# A nanobody against the phasin of Bauldia litoralis

Target, phasin protein from Bauldia litoralis (possibly one domain of it): MKDFDDFVADVLEGVKALAVGALKDYTQQLTTDAGSFLESTQEKVERWGNALAEGQLTAQEFSFLMKSQKDLAILASLAAAGITAARLKRLRDDLMELIIGRAIGFFAPGG

Starting nanobody: EVQLVESGGGVVQPGGSLRLSCVASRIPISILKMAWYRQTPGNQRDWLATITRSSKTKYADSVKGRFTVSRDNAKNTVYLQMNSLRPEDTALYYCRDEILDYWGQGTLVTVSS

Predicted complex (target, then binder):
Amino acid sequence: MKDFDDFVADVLEGVKALAVGALKDYTQQLTTDAGSFLESTQEKVERWGNALAEGQLTAQEFSFLMKSQKDLAILASLAAAGITAARLKRLRDDLMELIIGRAIGFFAPGG
Amino acid sequence: EVQLVESGGGVVQPGGSLRLSCVASRIPISILKMAWYRQTPGNQRDWLATITRSSKTKYADSVKGRFTVSRDNAKNTVYLQMNSLRPEDTALYYCRDEILDYWGQGTLVTVSS
């Protein structure tokens, strides 16, 4: 059985890898915003992740459902740190792709 | 940067109790796995207890049954309740953020008669 606490930790490790270049000094904010998104969507992500693991969703269907939640990734900590709206939009997309990829590997690792 | 500040250390008699606090800033502990460690002079830091974001806990055998880790997300604080203290529990106690690997500066606990 997969533990959502372990999934959150795995995602946050991946988020540290996104904090490169100009974003290196914003690791705390990016981590906070990613964690907040996962907190707010936990029930859905667990439900869809379990369905993926049981073969009731394809990876494409899972990705579609996850992307429908993208607007809940408000990135308030990054916005308060002065990250522009245009960059926030790109980070939202990047964060979502990271989370989807990690979730597929976490919930359905062997295919 | 994440800052972790421990408090609540002091001098206590054997068999006594203390409650340590670790206040975090600049990141909500609600998303973090947090841990307590202790260190005696000349030794490496020893792991004592871990608490996950959902409040699941693990303990080192040396403190199991005597120490309890807990969290209060509204206060952004992790606690270590230490009961039945022994002289060998004398140490500098640290909290740690297990996601970003930040440490507090520690709080001293002395158990002596």
């Amino acid at each position: 059985m997969k533990d959502f606490d372990d999934f959150v930790a795995d995602v946050l490790e991946g988020v540290k890898a996104l904090a490169v270049g100009a974003l290196k000094d914003y690791t705390q904010q990016l981590t906070t915003d990613a964690g907040s998104f996962l907190e707010s969507t936990q029930e859905k992500v667990e439900r869809w992740g379990n369905a993926l693991a049981e073969g009731q969703l394809t990876a494409q269907e899972f990705s579609f459902l996850m992307k429908s939640q993208k607007d809940l990734a408000i990135l308030a900590s990054l916005a308060a740190a002065g990250i522009t709206a245009a960059r926030l939009k790109r980070l939202r997309d990047d964060l979502m792709e990271l989370i989807i990829g990690r979730a597929i590997g976490f919930f359905a690792p062997g295919g | 940067e994440v800052q972790l500040v421990e408090s609540g250390g002091g001098v206590v008699q054997p068999g006594g109790s203390l409650r340590l606090s670790c206040v975090a800033s600049r990141i909500p502990i609600s998303i973090l796995k947090m841990a307590w460690y202790r260190q005696t002079p000349g030794n490496q830091r020893d792991w004592l207890a871990t608490i996950t974001r959902s409040s699941k806990t693990k303990y080192a055998d040396s403190v199991k049954g005597r120490f309890t880790v807990s969290r209060d997300n509204a206060k952004n604080t992790v606690y270590l309740q230490m009961n039945s203290l022994r002289p060998e529990d004398t140490a500098l106690y640290y909290c740690r953020d297990e996601i970003l690997d930040y440490w507090g500066q520690g709080t001293l606990v002395t158990v002596s008669s």

The site is mostly helical. Binder CDR2 faces target D3, D5, V8, E39 and Q42, CDR1 lies along T31, T32 and G35, and CDR3 meets A9, L12 and K16. Numbering is sequential along each chain and follows no antibody scheme.

All structures and binding outcomes here are computed, and none is measured. Every edit is to the binder, and each variant is built on and compared with the reference, the best design so far.

## CDR2 and its CDR1 neighbour

My guess, from the prediction, is that R53Y weakens binding. In CDR2, R53 forms salt bridges with target D5 and E39, hydrogen bonds to Q42 and lies against D5 and V8. The tyrosine variant has no reliable placement. Losing the charge between these acids may matter in this background.

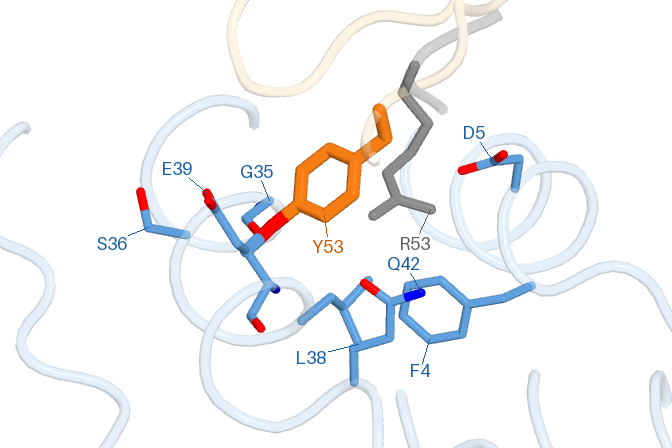
R53Y near target D5, E39 and Q42, with the old side chain gray, the new one orange and target residues blue. These views use one predicted model apiece and draw its polar contacts as dashes; the description keeps to bonds found in a majority of the models.

When I31M is applied, contact with the target should weaken. CDR1's I31 rests on target T31, T32 and G35, while the methionine variant's position is uncertain. A flexible, unbranched chain may fit this shallow surface less well.

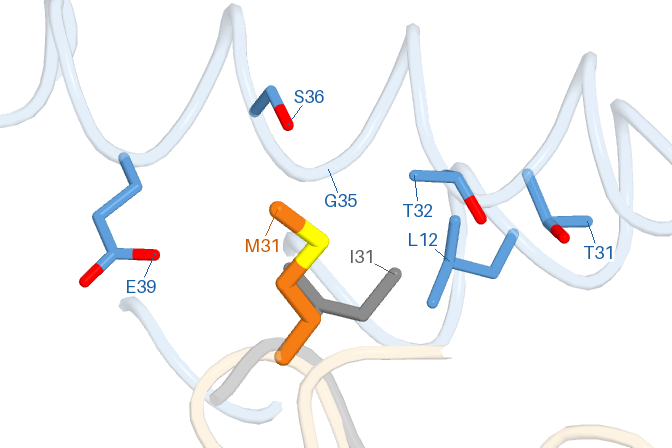
I31M beside target T31, T32 and G35.

Tried S54G; binding to the target drops, per model. S54 in CDR2 hydrogen bonds to target D5 through both backbone and side chain. Glycine removes the hydroxyl and frees the backbone, either of which could explain why the model cannot settle on a complex.

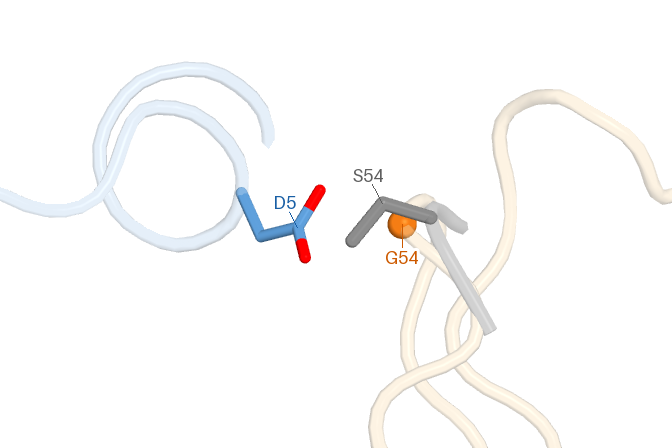
S54G near target D5, with the variant laid onto the earlier design's pose.

The short version for R53T: likely worse binding. Threonine is neutral and probably too short to span target D5, E39 and Q42 as arginine does. No dependable geometry emerges.

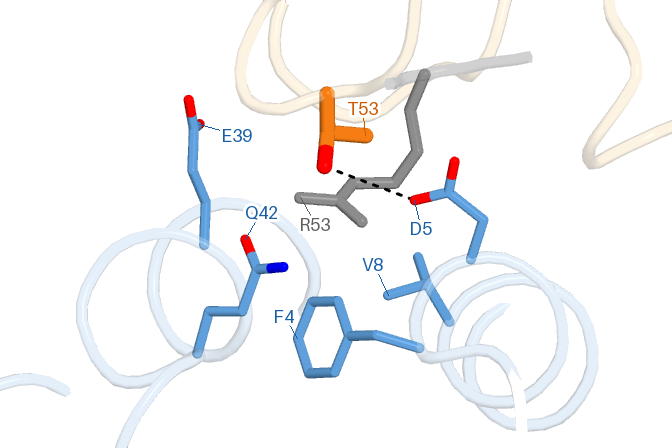
R53T among target D5, V8, E39 and Q42.

In the S54Y variant, predicted recognition of the target is poorer than in the reference. Tyrosine keeps a hydroxyl but carries it much farther out, plausibly beyond the spot where serine meets target D5. The arrangement is again uncertain, and the starting design remains the reference.

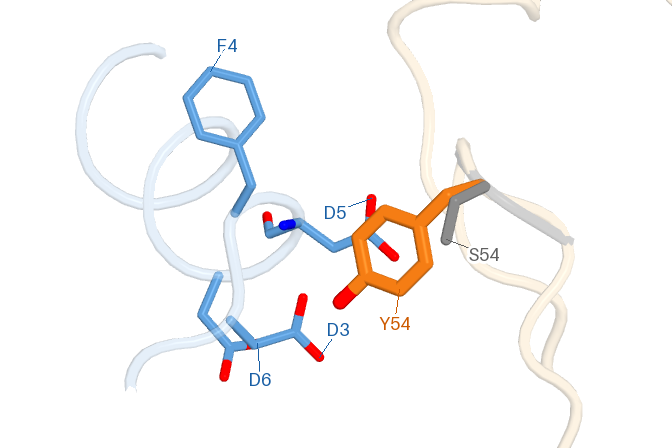
S54Y near target D3 and D5, with the variant overlaid on the earlier design's pose.

## CDR1 and the flanking loops

My guess, going by the model, is that S30R strengthens binding. S30 in CDR1 only grazes target E39, whereas arginine forms a salt bridge with it and a hydrogen bond to S36. Length and positive charge appear to suit this acidic edge. S30R joins the reference.

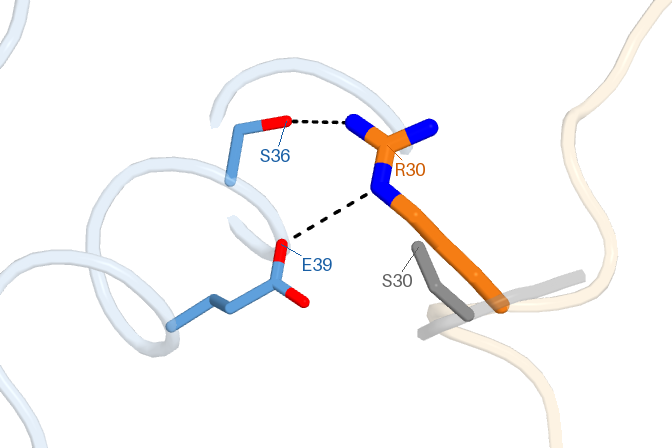
S30R beside target S36 and E39.

When T52I + D101L is applied, contact with the target should weaken sharply. T52 in CDR2 hydrogen bonds to target D5, and D101 in CDR3 pairs with K16. Both replacements put hydrocarbon beside a charge, and the complex is left unresolved. Neither edit can be blamed individually.

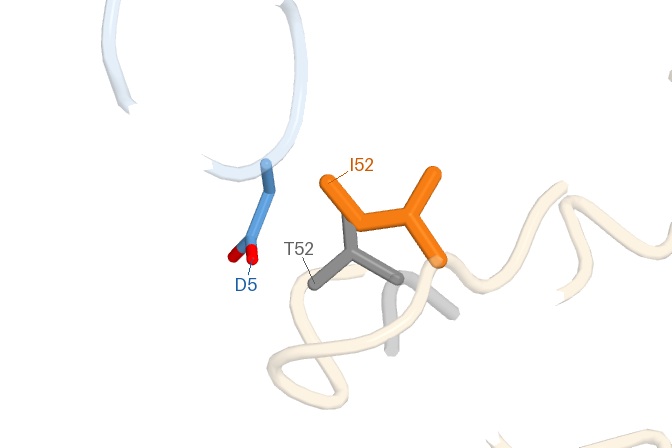
T52I next to target D5.

Tried I27V; binding to the target drops steeply, per model. I27 in CDR1 leans on target T31, and the valine variant cannot be placed with confidence. One missing methylene might alter the loop's packing, but the contacts do not explain so large a loss.

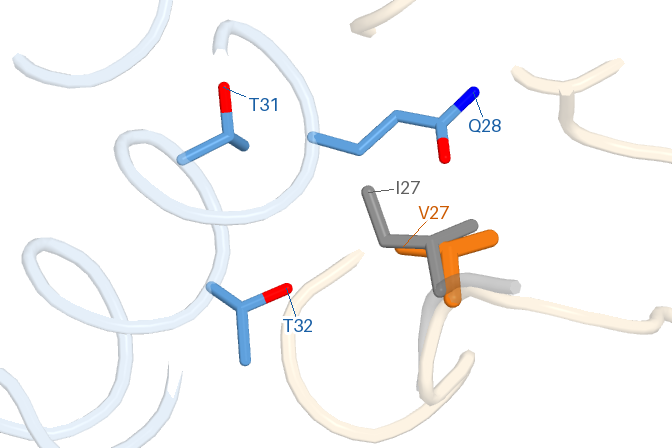
I27V near target Q28, T31 and T32.

The short version for L32Y: likely much better binding. L32 in CDR1 has no consistent partner. Tyrosine packs against target L12 and T31 and hydrogen bonds to T31 and T32, including the T32 backbone. A ring with a polar tip seems well matched to this mixed surface.

Nearby, binder I27 shifts from target T31 to Q28, and Y102 gains a hydrogen bond to Q28. Binder V2 stops packing on Q28, and I31 leaves T31. The reference now carries S30R + L32Y.

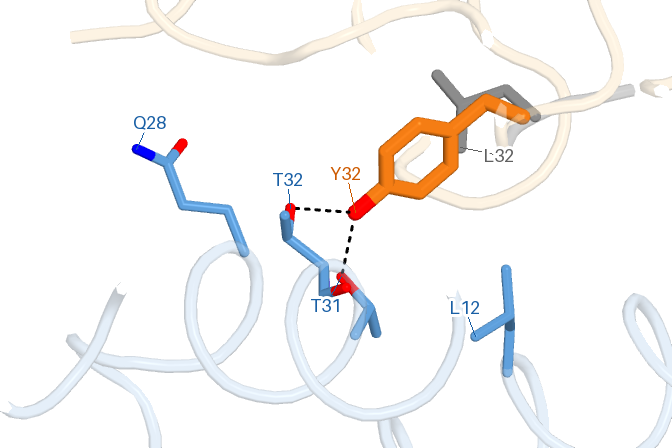
L32Y among target L12, T31 and T32.

## The acidic patch and the helix face

In the P28I + S54D variant, predicted recognition is far poorer than in the reference. CDR1's P28 sits on target T32, and S54 bonds to D5. The variant has no trustworthy pose. Aspartate could repel D5, and losing proline could loosen CDR1, but the two effects cannot be separated.

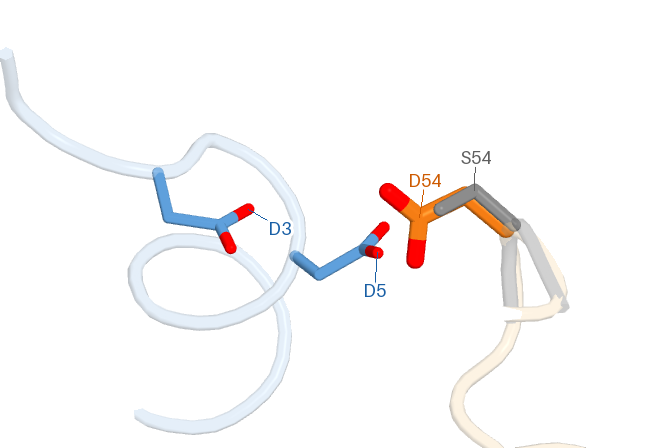
S54D near target D3 and D5, with the variant placed on the earlier design's pose.

My guess, from the prediction, is that R53Y on this reference leaves binding about unchanged. Tyrosine gives up the salt bridge to target D5, keeps a hydrogen bond to Q42 and spreads over F4, D5, V8, E39 and Q42. Smaller contacts shift elsewhere, including the loss of binder K56's bridge to D5.

The same edit scored worse earlier. Binder R30 now pairs with E39 and R53 no longer does, which, together with Y32, may make the arginine more dispensable. The reference keeps R53.

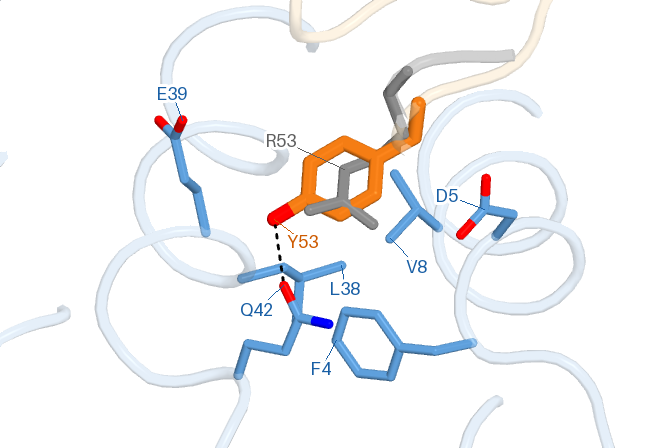
R53Y among target F4, D5, V8, E39 and Q42.

When I27L + I31L is applied, contact with the target should strengthen. L31 keeps isoleucine's packing on target T32 and G35 and extends to S36 and E39, while L27 only brushes Q28, where I27 rested. Binder L100 gains contact with K16, and the R30–S36 and Y102–Q28 hydrogen bonds disappear. Broader coverage by L31 is a plausible cause, though neither edit is tested alone. Both enter the reference.

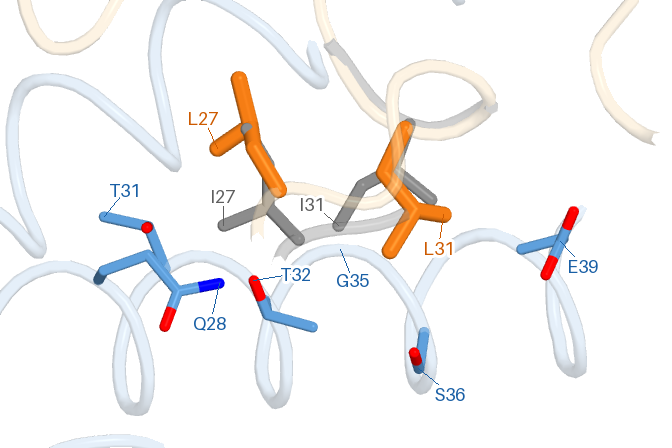
I27L + I31L along target Q28, T32, G35, S36 and E39.

## CDR3 and the surrounding contacts

Tried L100F; binding to the target drops heavily, per model. L100 in CDR3 nestles against target K16, Q28 and T31. Phenylalanine keeps Q28 and T31 but trades K16 for T27. Binder I99 picks up E13, and L31 loses S36. The rigid ring may seat the loop less well, although these modest shifts hardly account for the size of the drop.

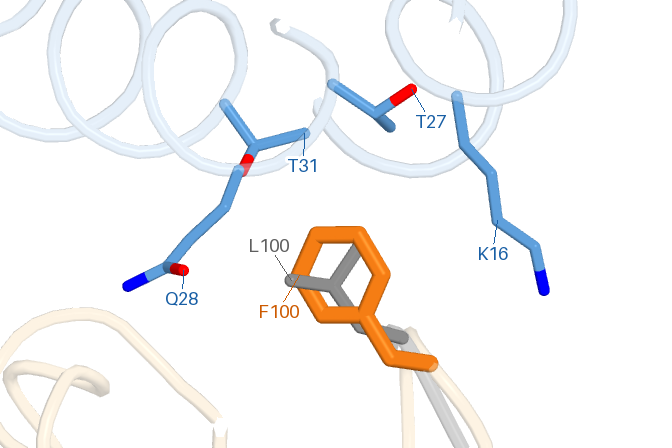
L100F among target K16, T27, Q28 and T31.

The short version for Y32L + S54I: likely much worse binding. The pair removes tyrosine's hydrogen bonds to target T31 and T32 and serine's hydroxyl at D5, and no convincing complex results. Earlier variants favor both original residues, so both edits may contribute.

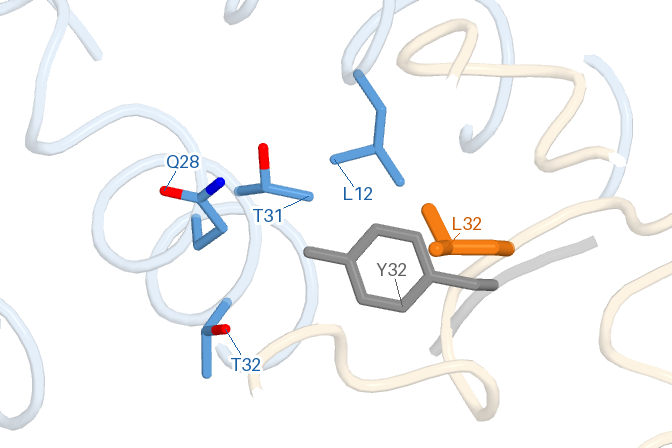
Y32L near target L12, T31 and T32.

In the K56R variant, predicted recognition is about equal to that of the reference. K56 in CDR2 forms salt bridges with target D3 and D5, and arginine keeps these and adds D6. Either positive side chain seems sufficient here, and K56 stays.

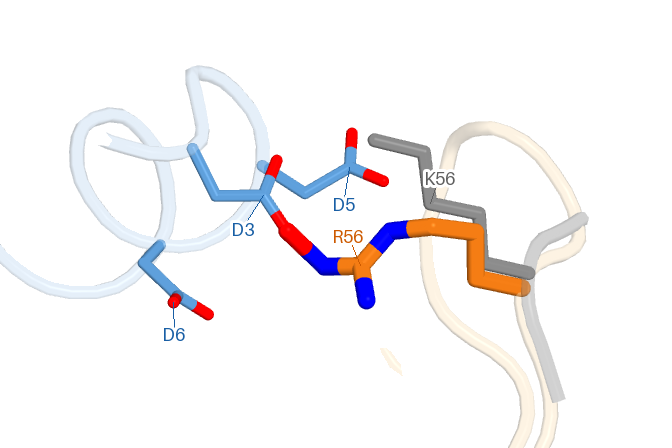
K56R facing target D3, D5 and D6.

My guess, going by the model, is that T52A + L100M leaves binding roughly unchanged. Alanine still touches target D5 but cannot hydrogen bond to it. Methionine adds T27 to leucine's contacts and, unlike phenylalanine, retains K16. Binder R26 loses its backbone bond to Q28, and D101 its bridge to K16. Gains and losses may cancel, and neither edit is kept.

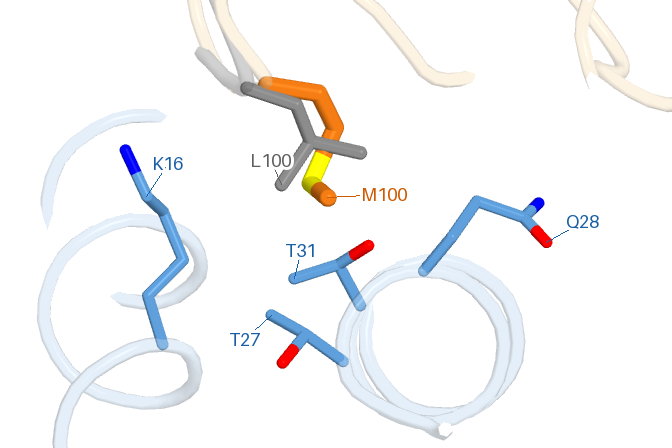
L100M among target K16, T27, Q28 and T31.

When R53Y + I99Y is applied, contact with the target should weaken greatly. R53 engages target D5, V8 and Q42, while I99 in CDR3 lies on A9 and L12 and bonds to K16 through its backbone. The variant's placement is unreliable. Since R53Y was tolerated on a recent reference, crowding by Y99 is a reasonable suspicion, but it is not tested alone.

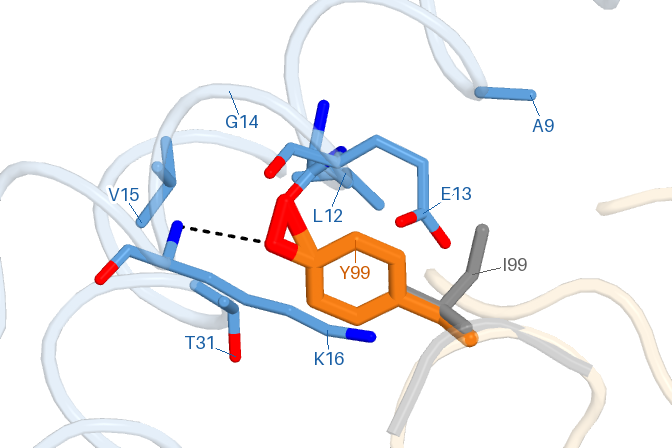
I99Y near target A9, L12 and K16.

Tried R30Y; binding to the target drops, per model. The salt bridge to target E39 gives way to glancing contact with S36 and E39. Binder R53 takes up E39 again, apparently without compensating. This suggests that position 30 needs charge as well as size, and R30 stays.

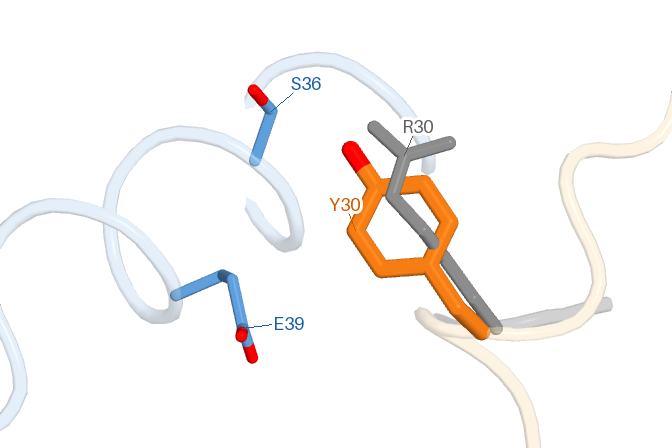
R30Y beside target S36 and E39.

## The assembled interface

The best design carries I27L + S30R + I31L + L32Y, all in CDR1. It is predicted to bind far better than the start, with a confidently modelled interface.

Final nanobody: EVQLVESGGGVVQPGGSLRLSCVASRLPIRLYKMAWYRQTPGNQRDWLATITRSSKTKYADSVKGRFTVSRDNAKNTVYLQMNSLRPEDTALYYCRDEILDYWGQGTLVTVSS

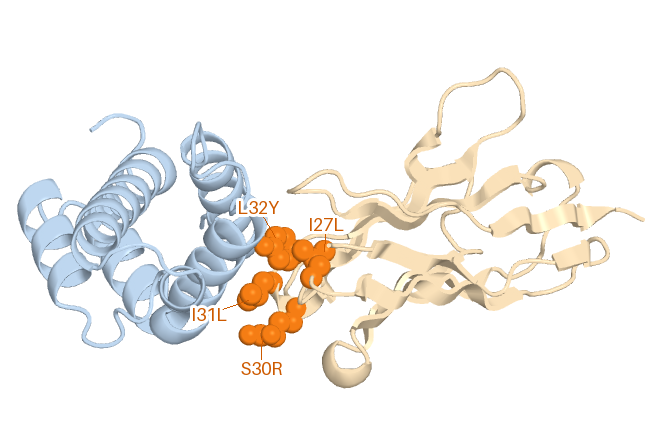
The whole final complex, with the target pale blue, the binder pale orange and side chains that differ from the start as orange spheres.

The predictions favor a CDR1 that follows the target helix closely. That means tyrosine at binder position 32 to pack and hydrogen bond around target L12, T31 and T32, and arginine at 30 for E39. Leucines at 27 and 31 are favored as a pair.

Around target D3 and D5, they favor a small hydroxyl at binder position 54 and lysine or arginine at 56. Arginine is the safer choice at 53, where tolerance of tyrosine depends on the background. In CDR3, they favor aliphatic side chains, with I99 against target A9 and L12, and leucine or possibly methionine at 100 against K16, Q28 and T31.

The predictions argue against valine at binder position 27, tyrosine at 30, methionine at 31, threonine at 53, glycine or tyrosine at 54, and phenylalanine at 100. Aspartate or isoleucine at 54, tyrosine at 99, isoleucine at 28 or 52, and leucine at 101 are also suspect, though the evidence against them comes only from paired edits.